# Tuning a helical minibinder against a protein kinase domain

The starting design is a 64-residue minibinder that lays two helices against a largely hydrophobic, helical surface of a protein kinase domain-containing protein from Euteleostomi. None of these binders has been made or assayed, so every structure and binding effect here is a prediction.

Target sequence: MTDKGCVKIADFGLARTYGMPPKPMTPKVVTLWYRAPELLLGMMTQTTSIDMWAAGCILAELLAHKPLLPGTSEIHQIDLIVQLLGTPNENIWPGFSKLPLATQYTLRKQPYNNLKHRFPWLSEAGLRLLNFLFMYDPKKR

Starting binder: GFSEDELDEIVEELVEYVKDNGKRILRESSDDDDDDDFDDVVKYYVRVIRYFMRALRSYFRSLR

Folding the sequences together gives this model.
Amino acid sequence: MTDKGCVKIADFGLARTYGMPPKPMTPKVVTLWYRAPELLLGMMTQTTSIDMWAAGCILAELLAHKPLLPGTSEIHQIDLIVQLLGTPNENIWPGFSKLPLATQYTLRKQPYNNLKHRFPWLSEAGLRLLNFLFMYDPKKR
Amino acid sequence: GFSEDELDEIVEELVEYVKDNGKRILRESSDDDDDDDFDDVVKYYVRVIRYFMRALRSYFRSLR
Repeated sequence: MTDKGCVKIADFGLARTYGMPPKPMTPKVVTLWYRAPELLLGMMTQTTSIDMWAAGCILAELLAHKPLLPGTSEIHQIDLIVQLLGTPNENIWPGFSKLPLATQYTLRKQPYNNLKHRFPWLSEAGLRLLNFLFMYDPKKR
Repeated sequence: GFSEDELDEIVEELVEYVKDNGKRILRESSDDDDDDDFDDVVKYYVRVIRYFMRALRSYFRSLR
């Protein structure tokens, strides 16, 4: 039960240049940590935006040597995302409030993006990349 | 978006970070390897970062 991390980098690499993912990832806990917020909130969306979110999670994991968002349920996963990036709203994610699960989940209310606090040594360019990969609106990713 | 120069800057930053912190990563493993394993671990992380950034560069080019 101790060797989960190495598989994730290989999985991203196989999907890298967009084509088909090499195979569906079905273990709920493993794929959950890398699942984009639009999927967690019930949107049917394009695979490239989902891959970009997962890329951000993998990059952060390489930098921190541990998973960035190790949720234990879909609700917990969303809460970890909100703790990291702040509560989404219609300004940063148009259409967010109309997503199927956005009205069902009670999201933590916190206004701060904490990426700089998690990676204070990161340059502005590096932080811009992480912020891009973690944009809530999949159309902006 | 990201220019090629910005992506190059980010790649160099990440590689430098891994080289500077490779010793800390090795101390967290329980391996008592003497010398050569440290260099191999750092080379592995550098290769992974370069591969990952190549994938991102390709993605940014495909947006246009």

At the binder's N-terminal end, Phe2 rests against target Arg128, Leu129 and Phe132, while Glu6 forms a salt bridge with that arginine. Helix 1 continues across the target with Ile10, Glu13, Leu14, Tyr17 and Ile25. Helix 2 brings Tyr45 and Val48 to target Leu62, followed by a run of bulky residues ending in Tyr59 and Phe60. Each mutant is made from, and compared with, the best design so far, called the working design.

## 1. V48I and F60V

Together, V48I and F60V are predicted to destabilize the complex. In the starting binder, Val48 touches target Ile9 and Leu62, and Phe60 lies against target Leu129 and Phe132. The mutant cannot be placed reliably, so its contacts are unknown. Valine at 60 has less reach than phenylalanine and is a poorer helix former, which could explain the loss, but Ile48 may also contribute.

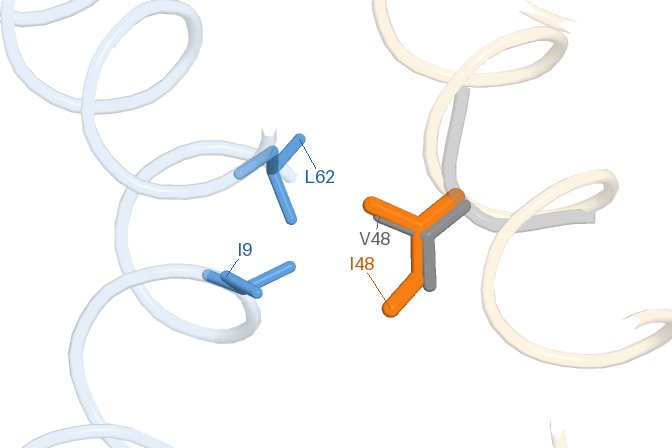
V48I overlaid on the earlier pose, with the old side chain in gray, the new one in orange, and target Ile9 and Leu62 in blue. Throughout, dashed lines are the polar contacts of just the one model drawn; only those that persist from model to model count as bonds in the text.

## 2. F60N

F60N comes out behind in the prediction, again without a trustworthy binding geometry. A small polar amide replaces the binder ring that covers target Leu129 and Phe132. Since this mutation is made alone, it suggests that the patch needs a sizable nonpolar partner, which would fit the valine mutant too.

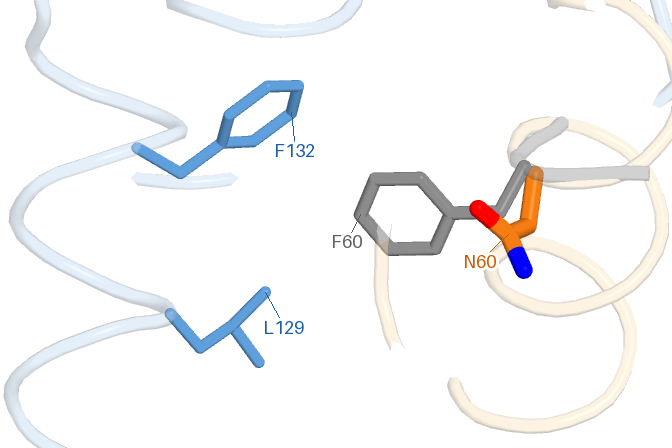
F60N superimposed on the earlier pose, beside target Leu129 and Phe132.

## 3. E9K

E9K leaves the predicted binding essentially unchanged. Binder Glu9 only grazes target Ala125, and lysine finds no lasting partner, although the binder settles somewhat differently. Tolerance of a charge reversal suggests that this peripheral position makes no important electrostatic contribution.

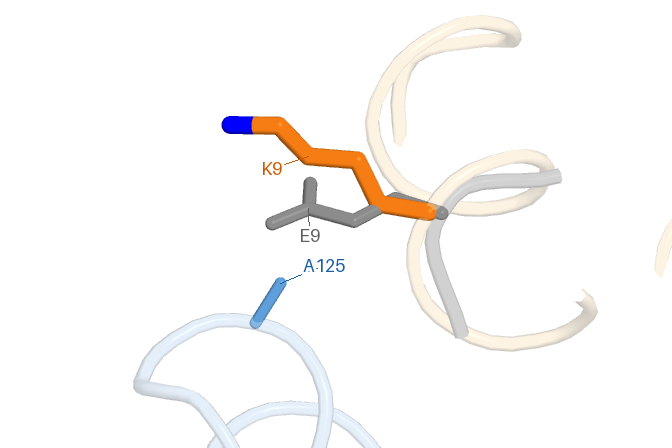
E9K near target Ala125.

## 4. E13I

The mutation E13I is computed to be unfavorable. Binder Glu13 lies against target Leu122 and Ser123 and hydrogen-bonds to both the backbone and side chain of the serine. Isoleucine cannot make those bonds, and the mutant's placement becomes uncertain. Even on a greasy surface, a well-matched polar group can apparently be worth more than added hydrophobicity.

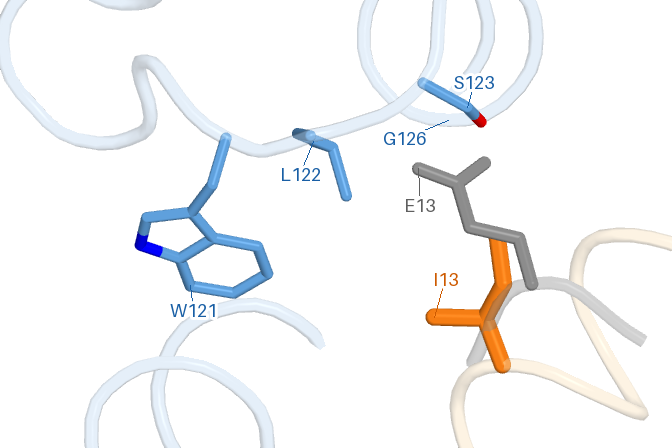
E13I with target Trp121, Leu122, Ser123 and Gly126.

## 5. Y51Q

With Y51Q, the prediction is about level with the working design. Binder Tyr51 leans on target Arg16, whereas glutamine has no consistent contact and the binder repositions. The tyrosine contact seems dispensable, or else the new arrangement makes up for it. Tyr51 stays.

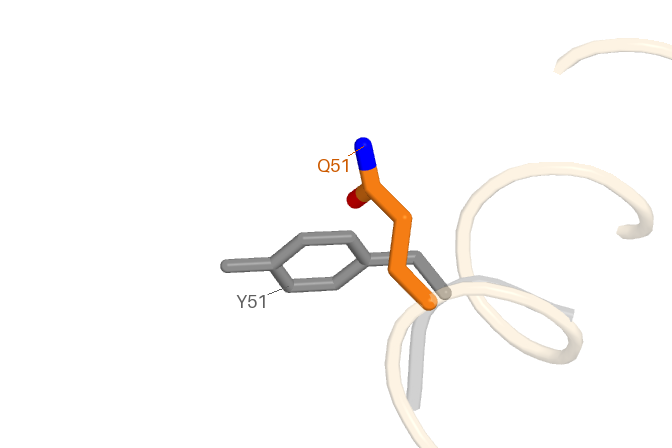
Y51Q, with the old binder overlaid on the new pose and no target residue close enough to draw.

## 6. E9M

E9M is predicted to stabilize the complex. The binder's glancing contact between Glu9 and target Ala125 disappears, and methionine gains no regular partner, so the contacts do not explain the improvement. Removing the negative charge is unlikely to be the whole story, because lysine does that too. This mutant becomes the working design.

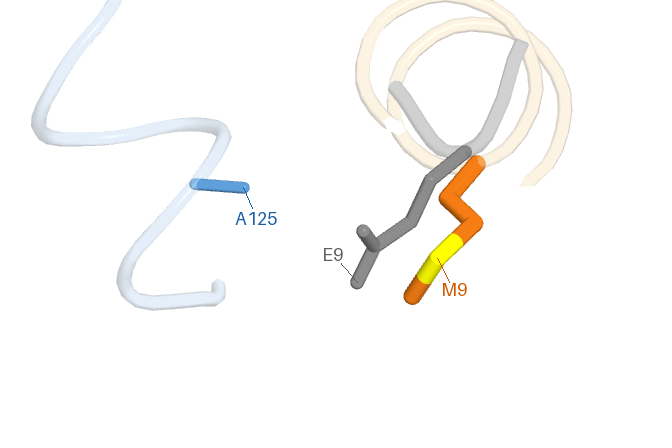
E9M alongside target Ala125.

## 7. F2Y and R47K

The combination of F2Y and R47K comes out far behind in the prediction, with no dependable placement on the target. Binder Phe2 normally nestles against target Arg128, Leu129 and Phe132, while binder Arg47 has no persistent contact. Forcing a tyrosine hydroxyl into that snug site is the more plausible cause, though the pair does not separate the two effects.

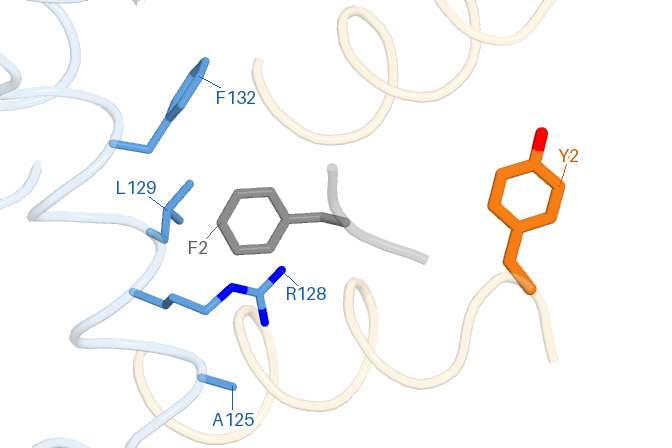
F2Y laid over the earlier pose, with target Ala125, Arg128, Leu129 and Phe132.

## 8. Y45S and M53L

Y45S with M53L is computed to be roughly neutral. In the working design, Tyr45 rests on target His65 and Met53 on target Leu129. Serine only brushes target Leu62, leucine only skims Leu129, and binder Phe60 also loses touch with Leu129.

Meanwhile, binder Val18 reaches target Leu63 and binder Asn21 hydrogen-bonds to target His65. These gains on helix 1 may offset the losses on helix 2. Neither mutation is kept.

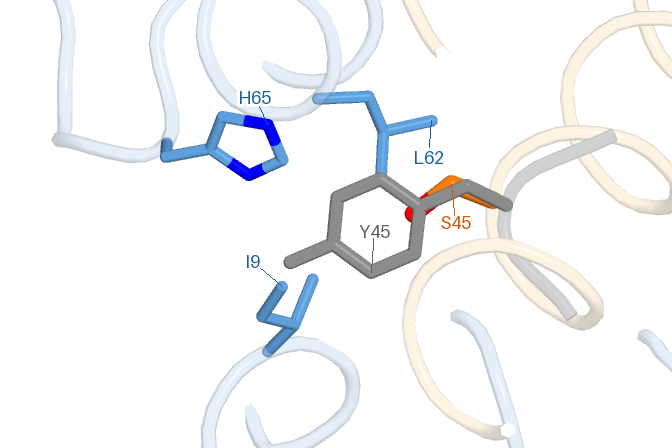
Y45S with target Ile9, Leu62 and His65.

## 9. V48M

V48M comes out ahead in the prediction and is carried forward. Both the old and new binder side chains contact target Leu62, and elsewhere binder Tyr59 picks up target Thr48. Methionine is longer, more flexible and more comfortable in a helix than valine, so it may fit against the leucine better and help seat helix 2.

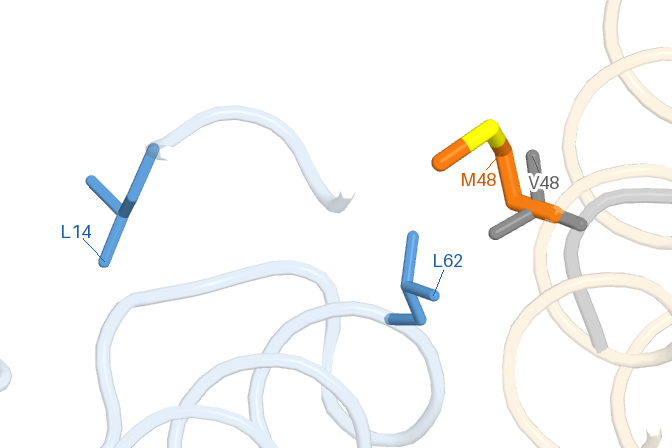
V48M next to target Leu14 and Leu62.

## 10. L14Q

L14Q is predicted to destabilize the complex severely. Binder Leu14 sits against target Leu63 and Trp121, and with glutamine there, no convincing bound arrangement emerges. The two side chains are of broadly similar size, which points to polarity as the problem: an amide buried against these nonpolar groups would give up water with little in return.

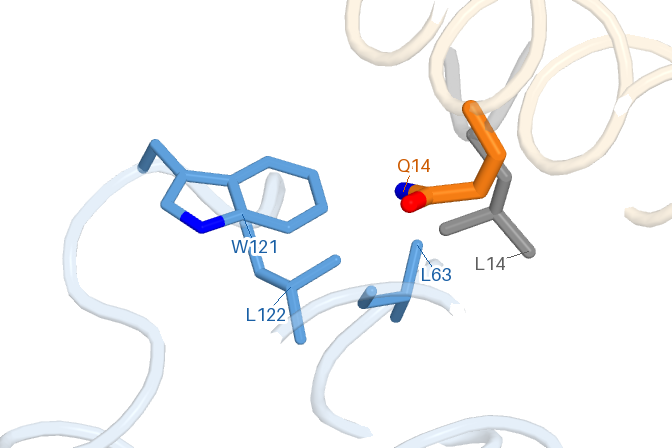
Binder L14Q mapped onto the earlier pose, near target Leu63, Trp121 and Leu122.

## 11. I10V

The prediction puts I10V behind the working design. Binder Ile10 spans target Ala125, Gly126 and Leu129. Valine, one carbon smaller, keeps the alanine and glycine contacts but no longer reaches the leucine. Those small target residues leave room for a bulky partner, and isoleucine appears to fill it more completely.

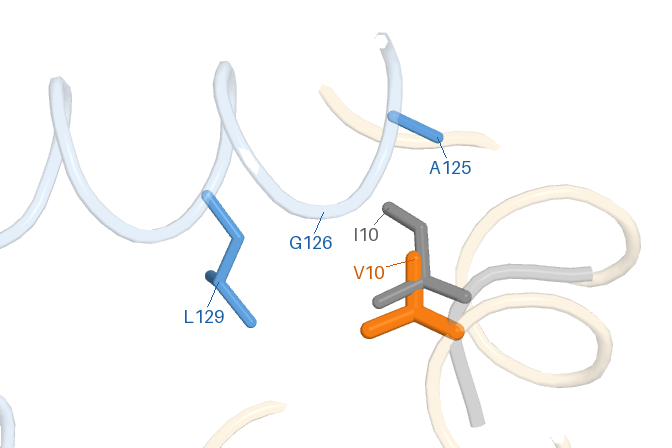
I10V against target Ala125, Gly126 and Leu129.

## 12. S29A

S29A is computed to be favorable, and the working design adopts it. Neither serine nor alanine at this binder position holds a contact with the target, but the binder shifts. Its Val18 gains target Leu63 and its Leu26 gains target His65, while its Tyr17 comes away from Leu63 and its Tyr59 from target Thr48. The effect looks indirect, perhaps because alanine firms up this end of helix 1.

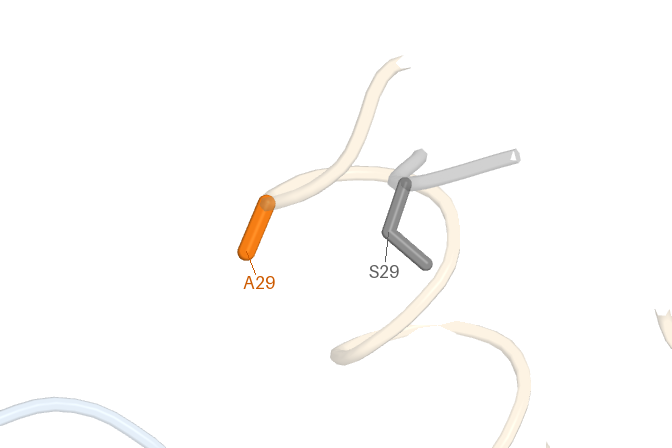
S29A, with the old binder superimposed on the new pose and no target residue within drawing range.

## 13. G1Q and F52L

G1Q and F52L together are predicted to stabilize the complex, and both are retained. Binder position 1 keeps its hydrogen bond to target Arg128, which runs through the backbone and needs no particular side chain. At binder position 52, leucine preserves phenylalanine's contacts with target Ala55 and Leu59 but trades target Tyr18 for Ile58. Binder Met48 and Tyr51 also gain target Ile9.

The smaller leucine may let helix 2 settle more closely, although neither mutation is examined alone.

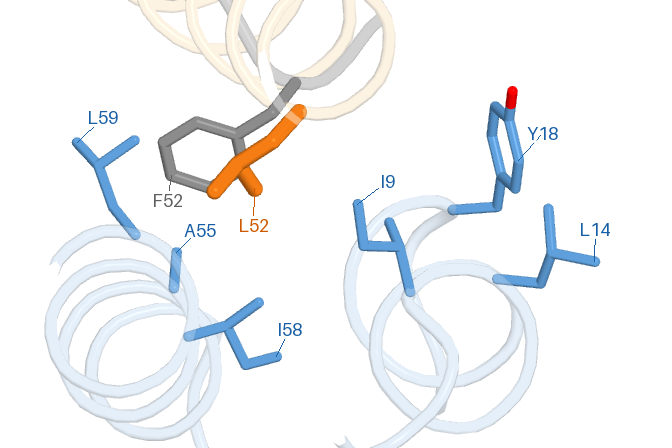
F52L among target Ile9, Leu14, Tyr18, Ala55, Ile58 and Leu59.

## 14. Y17F and I49D

Pairing Y17F with I49D is computed to be strongly unfavorable, and the mutant has no reliable pose. Beforehand, binder Tyr17 contacts target Leu63 and Trp121, and binder Ile49 contacts target Leu62. Phenylalanine retains the ring, whereas aspartate puts a charge against a leucine. That makes I49D the likelier culprit, but the missing tyrosine hydroxyl could matter as well.

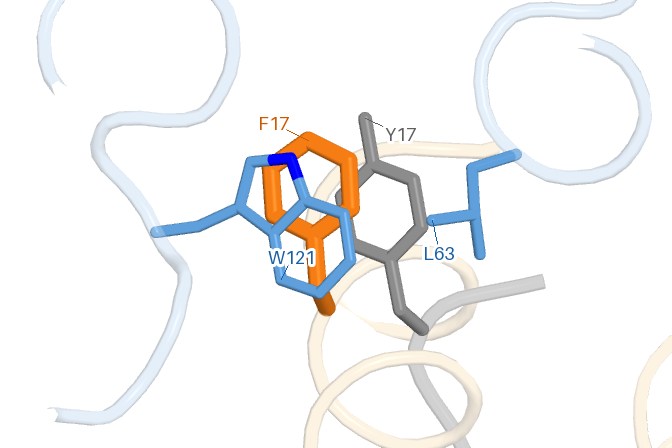
Y17F overlaid on the earlier pose, beside target Leu63 and Trp121.

## 15. D37L and Y44R

The double mutant D37L and Y44R comes out ahead in the prediction and becomes the working design. Neither binder position engages the target consistently, before or after, so direct contacts offer no explanation. Both mutations make the acidic binder less negative and introduce good helix formers, which might steady helix 2. How the benefit divides between them is unknown.

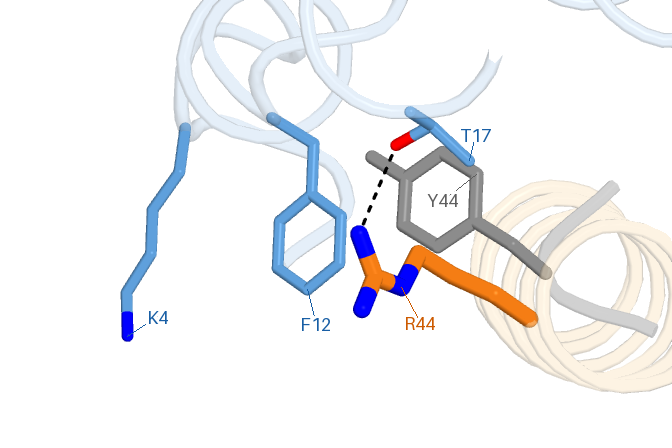
Y44R with target Lys4, Phe12 and Thr17.

## 16. R44L

R44L makes no appreciable difference to the predicted binding. The binder sits a little differently, but leucine, like arginine, forms no sustained contact with the target. The preceding gain therefore seems not to require a positive charge at binder position 44. Arg44 remains.

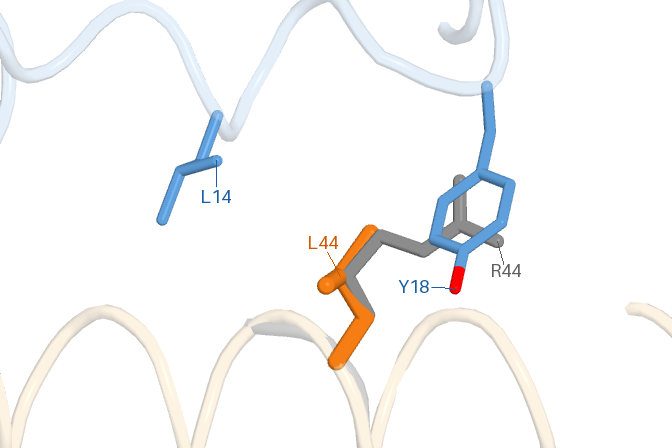
R44L near target Leu14 and Tyr18, with the old binder laid over the new pose.

## The resulting design and what the target wants

The best design is mutant 15, which carries G1Q, E9M, S29A, D37L, Y44R, V48M and F52L. It comes out far ahead of the start in the prediction, and its interface is modelled with confidence.

Final binder: QFSEDELDMIVEELVEYVKDNGKRILREASDDDDDDLFDDVVKRYVRMIRYLMRALRSYFRSLR

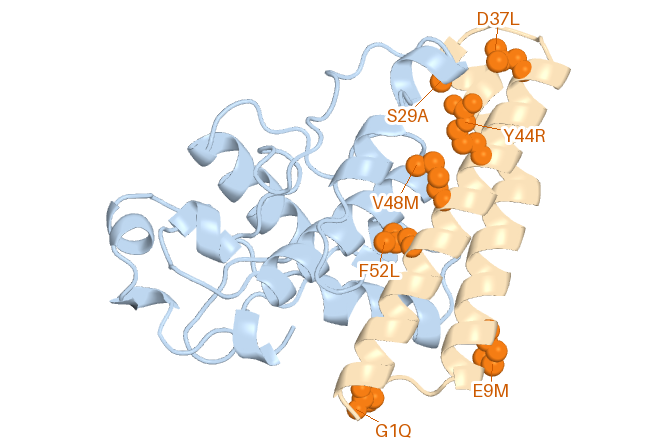
The final complex, with the target in pale blue, the binder in pale orange and the side chains that differ from the start as orange spheres.

The predictions favor continuous nonpolar cover over the target's leucine-rich surface. On the binder, that means leucine at 14 against target Leu59, Leu63 and Trp121, isoleucine at 10 reaching target Leu129, and phenylalanine at 60 over target Leu129 and Phe132. Methionine is preferred to valine at 48, beside target Leu62. Binder Phe2, Tyr17, Ile49 and Leu52 also look worth keeping, though the evidence for them comes from paired mutations.

Polar groups are favored where they have partners, most clearly binder Glu13 at target Ser123. The binder's Glu6 salt bridge to target Arg128 and its Tyr59 hydrogen bond to the backbone of target Arg141 appear in both the starting and final models, but neither residue is varied.

The predictions argue against polar replacements at binder positions 14 and 60, a smaller side chain at 10, a nonpolar one at 13 and, less certainly, a charge at 49 or a hydroxyl at 2. Positions 44 and 51 appear more forgiving. Residues outside the contact surface deserve attention too, since Met9 and Ala29 each improve predicted binding without a lasting target contact of their own.